Client: The target is an SgcJ/EcaC family oxidoreductase from Microcoleaceae.

Target sequence: MKAQVFSLLITLLLVSGCTNQSNTAATSPASEANNSQKVVPVNTQVVAANPEESKKEVAATTQKWIDTVTSGKPNVVDEVVALYSPDALLWATVSKQKRDSSQELRDYFEVFAKLPELKAEGYKPVIRVYNNVAINSGYYTFTYKGEGNKKKAVPARYTFVYVKGNDGKWMIVEHHSSAIPKAPENLKPAVD

Starting minibinder: GSSDAEELERMVDAFDKLVEEMRKFIKANGLDPSSEEDHEKQQAFIREFKKEHPANFGFDEDDQ

Here is the predicted structure of the unmutated complex.
């Protein structure tokens, strides 16, 4: 009434058309009064997951990791480390050391990503998606030019764990890679 | 078996050593690892290290 007198006068002018048949006005004006069409509350408890689309995205993200680590570019280490979350954990195939900081990841890739003629083949993923978390497990074989121009192969089994951030990017939070044990006589590279 | 496991362990130990020596090399020489010139210095360092530590990680490809 006191501060509302000013508001009531304005409201009465607007409401003078509503004292009649407010049923249609209540329905329409409520939706129109909201006019929150541009601002719709997002139900954060209901994530519209598309598991098949997410599997394709994760498969492509791991392919990007492969393409990046094998790129042979001078900035390869910056680019490959950028694919990892800041809190990522790496258990690399050719290292006994757990690597759980950006510097420890850099240290590893300053050697691994700079191996002569580093290439990858036999990328064979199995991807499972749980909302914003995905697990890519499978095989890859890295090859590089060893001493005497001999081609060396490192067949491995991997697991990548990804988390999809608010920016829509799948970031590596866990990467485990282990060598496939050598057979006594003949060890073939992992299946393509 | 066990001789293969010992060889694999030596290869991994040599790789971890190379990682440590590369870190020291970058620091001691003030390298920018992303520059083309310093990138080639790092690749040369890897080649020289492998001459003195001939164990390679991985297996020879027999038929290709």
């Amino acid at each position: 009434m006191k501060a509302q007198v000013f508001s009531l006068l304005i409201t009465l002018l607007l409401v003078s058309g509503c004292t009649n048949q407010s049923n249609t006005a209540a329905t329409s004006p409520a939706s129109e009064a909201n006019n929150s069409q541009k601002v719709v509350p997002v139900n954060t408890q209901v994530v519209a997951a598309n598991p098949e689309e997410s599997k394709k995205e994760v498969a492509a993200t791991t392919q990007k990791w492969i393409d990046t680590v094998t790129s042979g570019k001078p900035n390869v280490v910056d680019e490959v480390v950028a694919l990892y979350s800041p809190d990522a954990l790496l258990w690399a195939t050719v290292s006994k050391q757990k690597r759980d900081s950006s510097q420890e990841l850099r240290d590893y890739f300053e050697v691994f990503a700079k191996l002569p003629e580093l290439k990858a083949e036999g990328y064979k993923p199995v991807i499972r998606v749980y909302n914003n978390v995905a697990i890519n497990s499978g095989y890859y074989t890295f090859t590089y030019k060893g001493e005497g121009n001999k081609k060396k192969a490192v067949p491995a089994r991997y697991t990548f764990v990804y988390v999809k951030g608010n920016d829509g990017k799948w970031m590596i939070v866990e990467h485990h890679s282990s060598a496939i044990p050598k057979a006594p006589e003949n060890l073939k590279p992992a299946v393509d | 078996g066990s001789s293969d496991a010992e060889e694999l362990e030596r290869m991994v130990d040599a790789f971890d050593k190379l990682v440590e020596e590369m870190r020291k090399f970058i620091k001691a020489n003030g390298l920018d690892p992303s520059s083309e010139e310093d990138h080639e210095k790092q690749q040369a360092f890897i080649r020289e290290f492998k001459k003195e530590h001939p164990a390679n990680f991985g297996f020879d490809e027999d038929d290709q």

Consultant: All structures and binding effects discussed here come from computation, not measurement.

Client: What does L18F/F59W do to the starting binder?

Consultant: It is predicted to bind more weakly. Binder Phe18 meets target Val111, as leucine did. Trp59 keeps the backbone hydrogen bond with target Ala153 and the contact with Lys182, and also reaches Pro155. The added contacts don't explain the decline, and the starting sequence remains the working design.

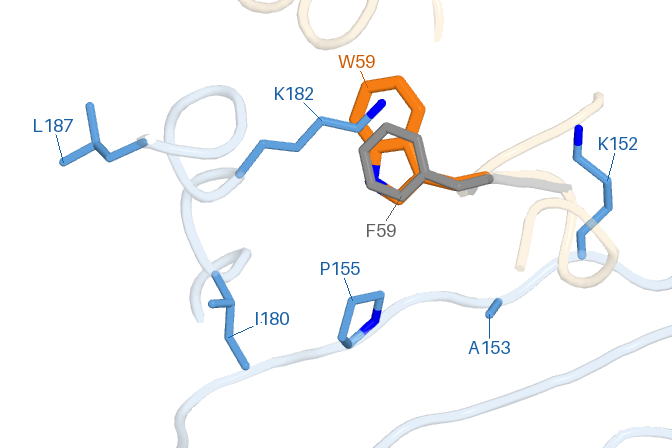
F59W near target Ala153, Pro155 and Lys182, with the old side chain gray, the new one orange and target residues blue. In every panel, a dashed line is a polar contact in that particular model; the description keeps to bonds found in a majority of the models.

Client: How about V12E/H39S?

Consultant: This mutant ranks better and becomes the working design. Binder Glu12 still lies against target Val94 and Lys96, though no longer Ser95. Ser39 stays beside target Pro74 and hydrogen-bonds to Lys114, which histidine only rested against. A small polar group may suit that lysine, and an acid may suit the neighborhood of Lys96, but their contributions can't be separated.

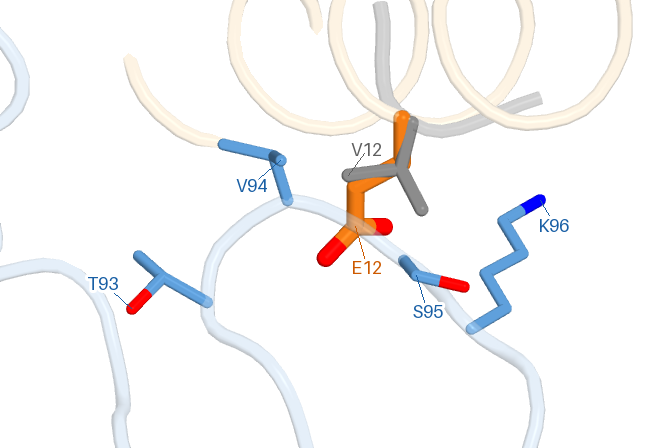
V12E beside target Thr93, Val94, Ser95 and Lys96.

Client: What happens with D16N/M22N?

Consultant: Predicted binding is about the same, so the working design stays. Binder Asp16 had a salt bridge with target Arg99 and hydrogen bonds to Ser95 and the Lys96 backbone; neutral Asn16 only hydrogen-bonds to Arg99. Asn22 touches target Val111, as methionine did. New contacts elsewhere, including binder Phe57 against target Val94, may offset the losses.

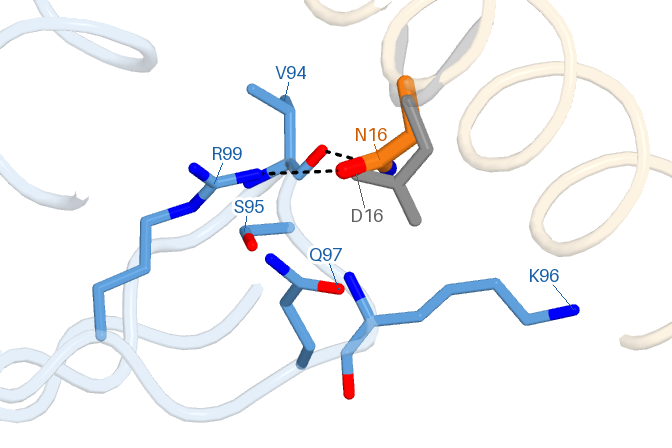
D16N with target Ser95, Lys96, Gln97 and Arg99.

Client: And E12H/K51R/N56K?

Consultant: It ranks about level and isn't kept. Binder His12 holds on to target Val94 and Lys96 and adds a hydrogen bond to the Thr93 backbone. Arg51 gives up a faint contact with target Glu147, and Lys56 leaves target Lys152. Position 12 seems not to require an acid.

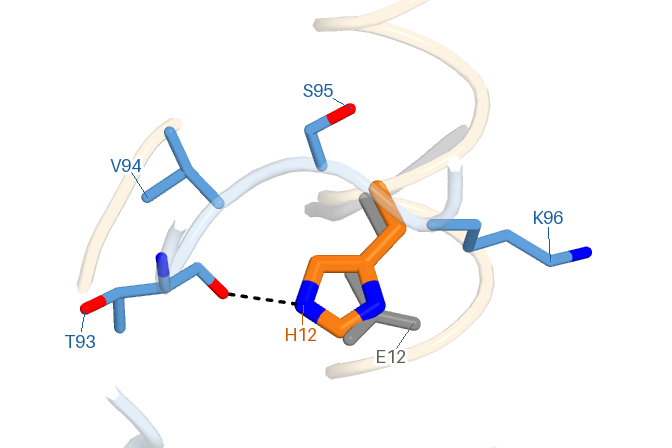
E12H next to target Thr93, Val94 and Lys96.

Client: What about E12R/P33K?

Consultant: That is a far poorer predicted binder, and it is dropped. Binder Pro33 sat against target Glu110, with its backbone hydrogen-bonded to Lys114. Lys33 does neither, and neighboring Ser34 loses target Asn75, so proline may have been shaping this loop. Arg12 touches target Val94, Ser95 and Lys96, but its positive charge beside that lysine could also contribute.

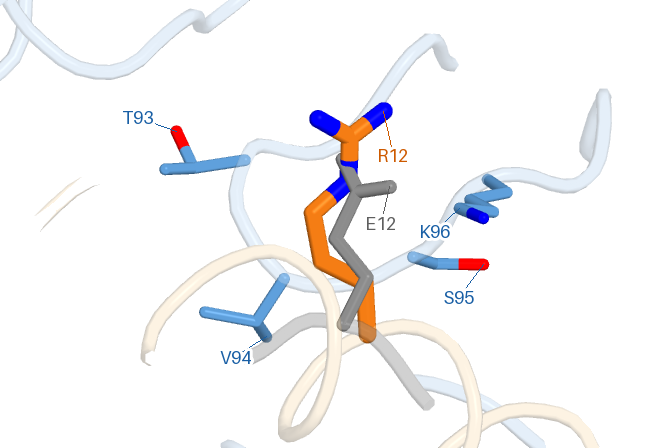
E12R alongside target Val94, Ser95 and Lys96.

Client: How does E7L/R23E fare?

Consultant: It is expected to hurt, so the working design stands. Binder position 7 has no lasting hold on the target with either side chain. Arg23 only grazed target Asp107, but Glu23 puts a negative charge close to that acid, making repulsion a plausible cause.

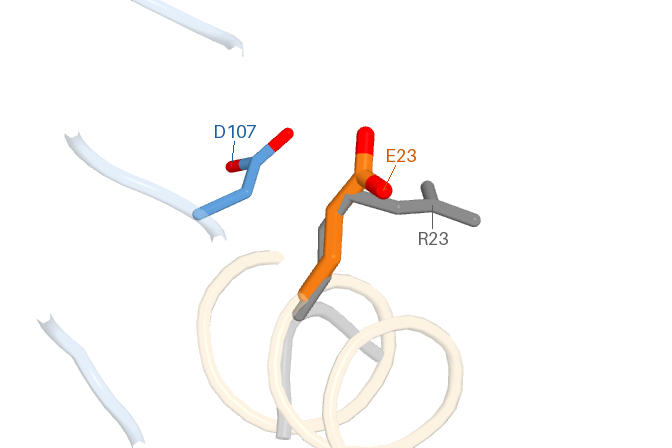
R23E and target Asp107.

Client: What comes of D4S/E61V?

Consultant: The ranking hardly moves, and neither mutation is adopted here. Binder Ser4 hydrogen-bonds to the backbone of target Lys182, a residue the aspartate just brushed. Val61 trades target Ala153 for Lys152 while keeping the backbone hydrogen bond with Lys151. That bond needs no particular side chain, which may explain the tolerance.

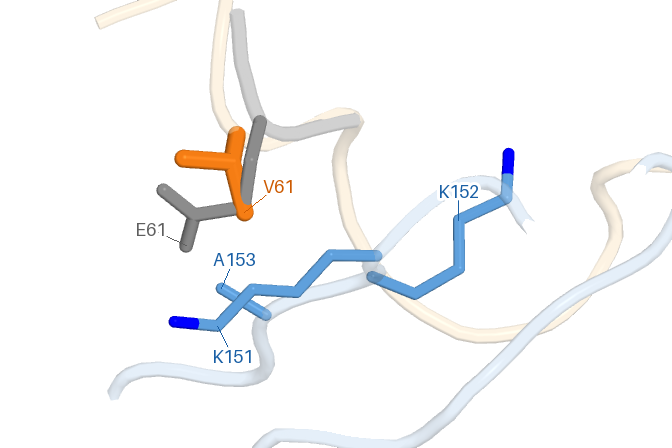
E61V by target Lys151, Lys152 and Ala153.

Client: And Q42M/N56D?

Consultant: No real change in binding is predicted, so the working design holds. Binder Gln42 hydrogen-bonded to target Glu110 and Lys114, whereas Met42 simply lies against them. Asp56 stays by target Lys152 and gains a hydrogen bond to the Glu147 backbone. The changes may cancel, or each may matter little.

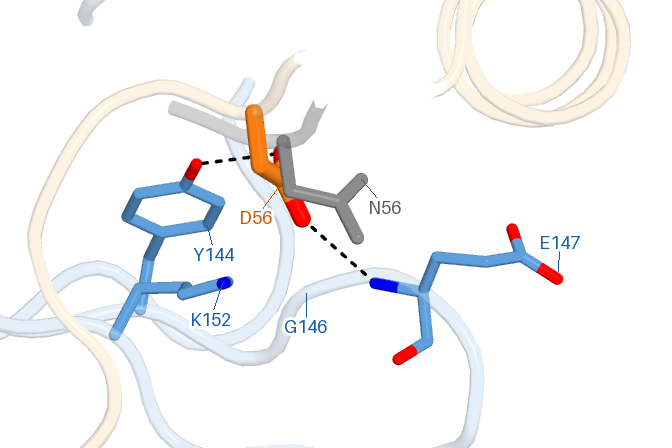
N56D among target Tyr144, Gly146, Glu147 and Lys152.

Client: What does P33I/K50R do?

Consultant: It is predicted to bind much more weakly and is set aside. Binder Ile33 still touches target Glu110, but the backbone hydrogen bond to Lys114 disappears, as does the bond from binder Gln42 to Glu110. Arg50 rests against target Pro116, whereas lysine skimmed Tyr144, Gly146 and Glu147. Both mutants lacking Pro33 fall sharply, which points to the proline, although each carries another mutation.

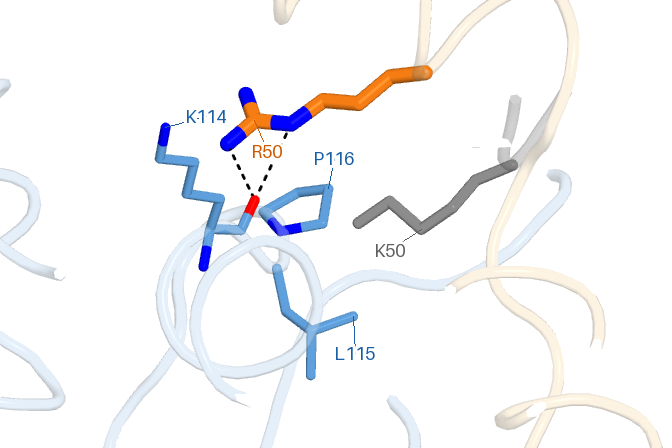
K50R near target Lys114, Leu115 and Pro116, with the old binder superimposed on the new pose.

Client: How about F15V/E36Y/D63L?

Consultant: It ranks far worse and isn't kept. The binder can't be placed reliably on the target, so its new contacts are unknown. Binder Phe15 had nestled among target Val94, Tyr108, Val111 and Phe112, while Glu36 touched Pro74 and Asp63 had no stable partner. Valine is probably too small for that hydrophobic patch, though the other mutations may share responsibility.

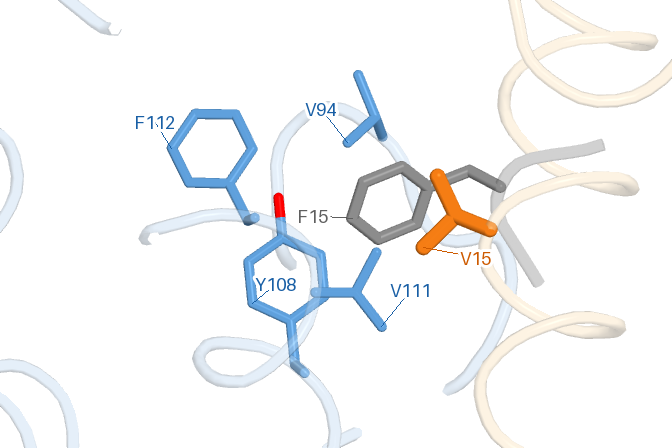
F15V with target Val94, Tyr108, Val111 and Phe112.

Client: What about Q43K/K50M/E61V?

Consultant: This one is a better predicted binder and takes over as the working design. Binder Lys43 settles against target Lys114, and Met50 against Tyr144 and Gly146, firming up previously marginal contacts. Methionine's flexible, uncharged chain may suit the tyrosine's surroundings. Val61 keeps the backbone bond with target Lys151; since E61V made little difference alongside D4S, positions 43 and 50 are likelier sources of the gain.

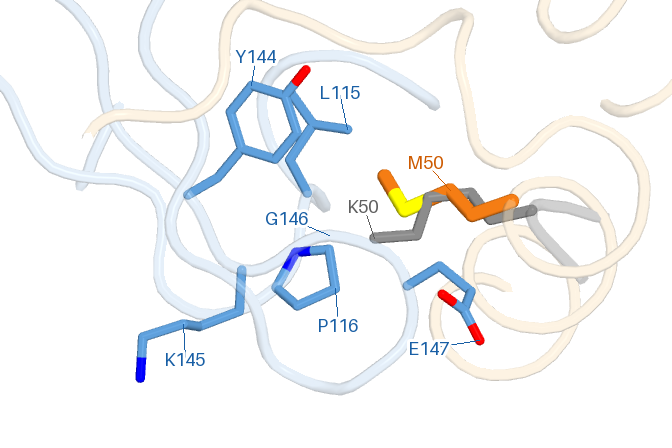
K50M near target Pro116, Tyr144, Gly146 and Glu147.

Client: And F59Y/V61E?

Consultant: It ranks much the same, leaving the working design in place. Binder Tyr59 adds contacts with target Pro155 and Lys182, while Glu61 comes near the like-charged target Glu121. Their backbone hydrogen bonds with target Ala153 and Lys151 persist, suggesting that this stretch relies largely on its main chain.

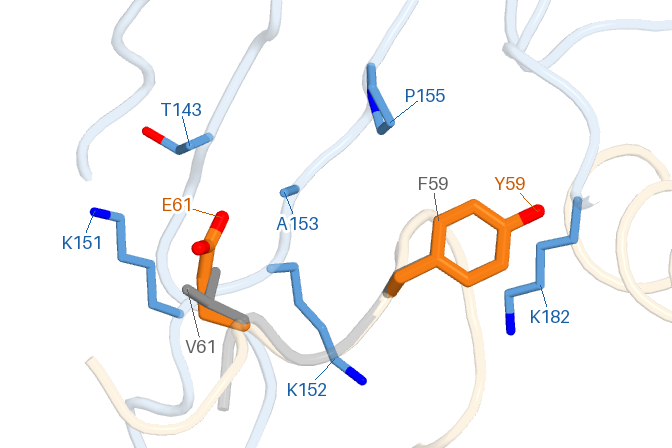
F59Y and V61E along target Lys151, Ala153, Pro155 and Lys182.

Client: How does E12W/I46E/R47Y do?

Consultant: Weaker binding is predicted, so it is dropped. Binder Trp12 makes the same contacts as His12, which was tolerated. Glu46 exchanges target Lys114 for Leu115 and stays by Val111, placing a charge against hydrophobic side chains, which may be the cost. Tyr47 also loses a slight touch with target Pro116, and binder Met50 slips off Tyr144.

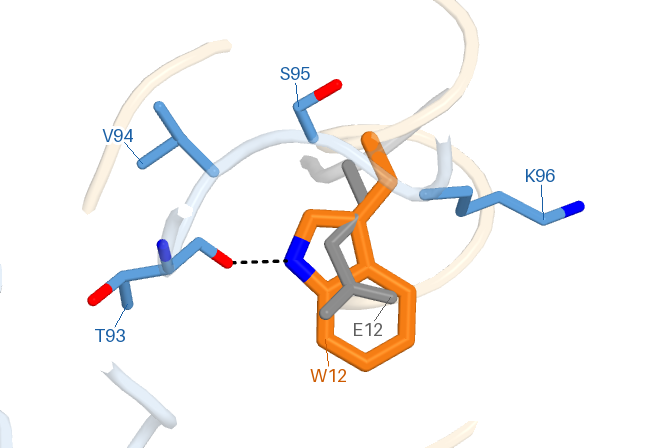
E12W beside target Thr93, Val94 and Lys96.

Client: What happens with D4A/E12Y/G58E?

Consultant: It is expected neither to help nor to hurt, and isn't carried forward. Binder Ala4 loosens from target Lys182, while Tyr12 keeps Val94 and Lys96 and reaches Ala179. Glu58 forms a salt bridge with target Lys152, but binder Asp60 loses its own. The backbone bonds from binder positions 58, 59 and 61 also go, so gains and losses may balance.

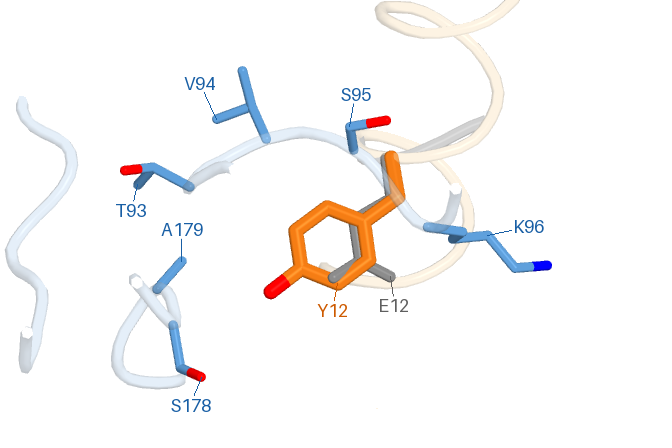
E12Y with target Val94, Lys96 and Ala179.

Client: And L8I/A55G?

Consultant: The pair is predicted to bind more tightly and becomes the working design. Binder Ile8 keeps leucine's contact with target Ala179 and adds Pro181, a nonpolar match. Gly55 makes a backbone hydrogen bond to target Glu147 that alanine lacked, perhaps because glycine lets the loop bend more freely. Either could be responsible, and the gain comes despite binder Met50 leaving target Tyr144.

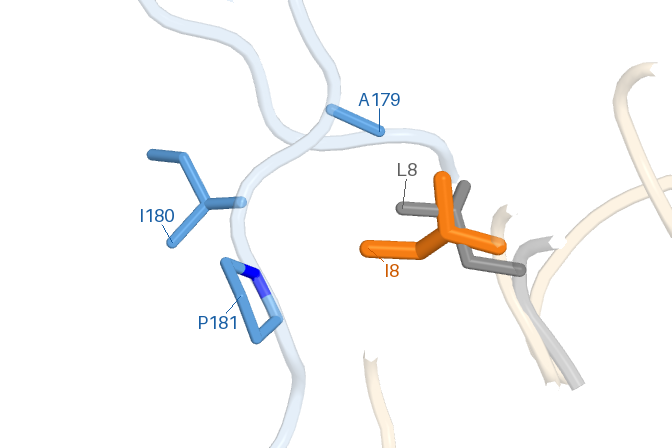
L8I near target Ala179, Ile180 and Pro181.

Client: Which design is best overall?

Consultant: That one, carrying L8I/V12E/H39S/Q43K/K50M/A55G/E61V. It ranks far better than the start, and its interface is predicted with confidence.

Final sequence: GSSDAEEIERMEDAFDKLVEEMRKFIKANGLDPSSEEDSEKQKAFIREFMKEHPGNFGFDVDDQ

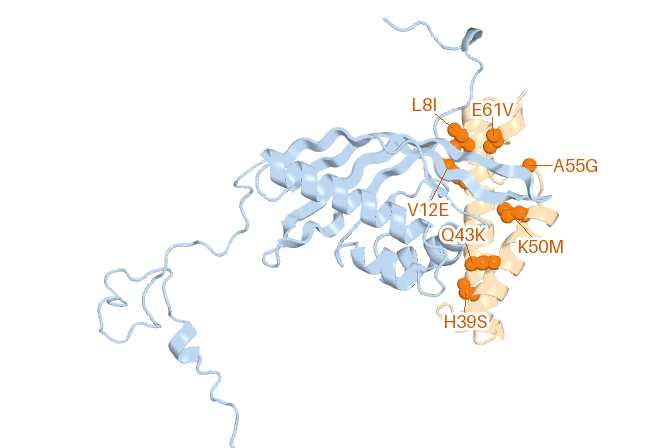
The whole final complex, with the target pale blue, the binder pale orange and side chains that differ from the start as orange spheres.

Client: What does this target want from a binder?

Consultant: The predictions favor a hydrophobic face on the first helix, though mutations always came in groups, so individual preferences are inferred. A large aromatic at binder position 15 covers target Val94 and Val111, with Leu18, Val19 and the second helix's Ile46 also meeting Val111, and Ile8 reaching Ala179 and Pro181. Acids at binder positions 9, 13 and 16 pair with target Lys96 and Arg99, although Asn16 was tolerated.

Around target Lys114, the favored binder residues are Pro33, small polar Ser39 and long-chained Lys43, with uncharged Met50 farther along by target Pro116 and Gly146. The binder's tail attaches mainly through backbone hydrogen bonds, at Gly55, Phe57, Phe59 and Val61, to target Glu147, Tyr144, Ala153 and Lys151. Binder positions 12 and 61 appear fairly forgiving.

The predictions argue most strongly against replacing Pro33 or shrinking Phe15. They also disfavor acids at binder positions 23 and 46, near target Asp107 and Val111, and enlarging positions 18 and 59 together.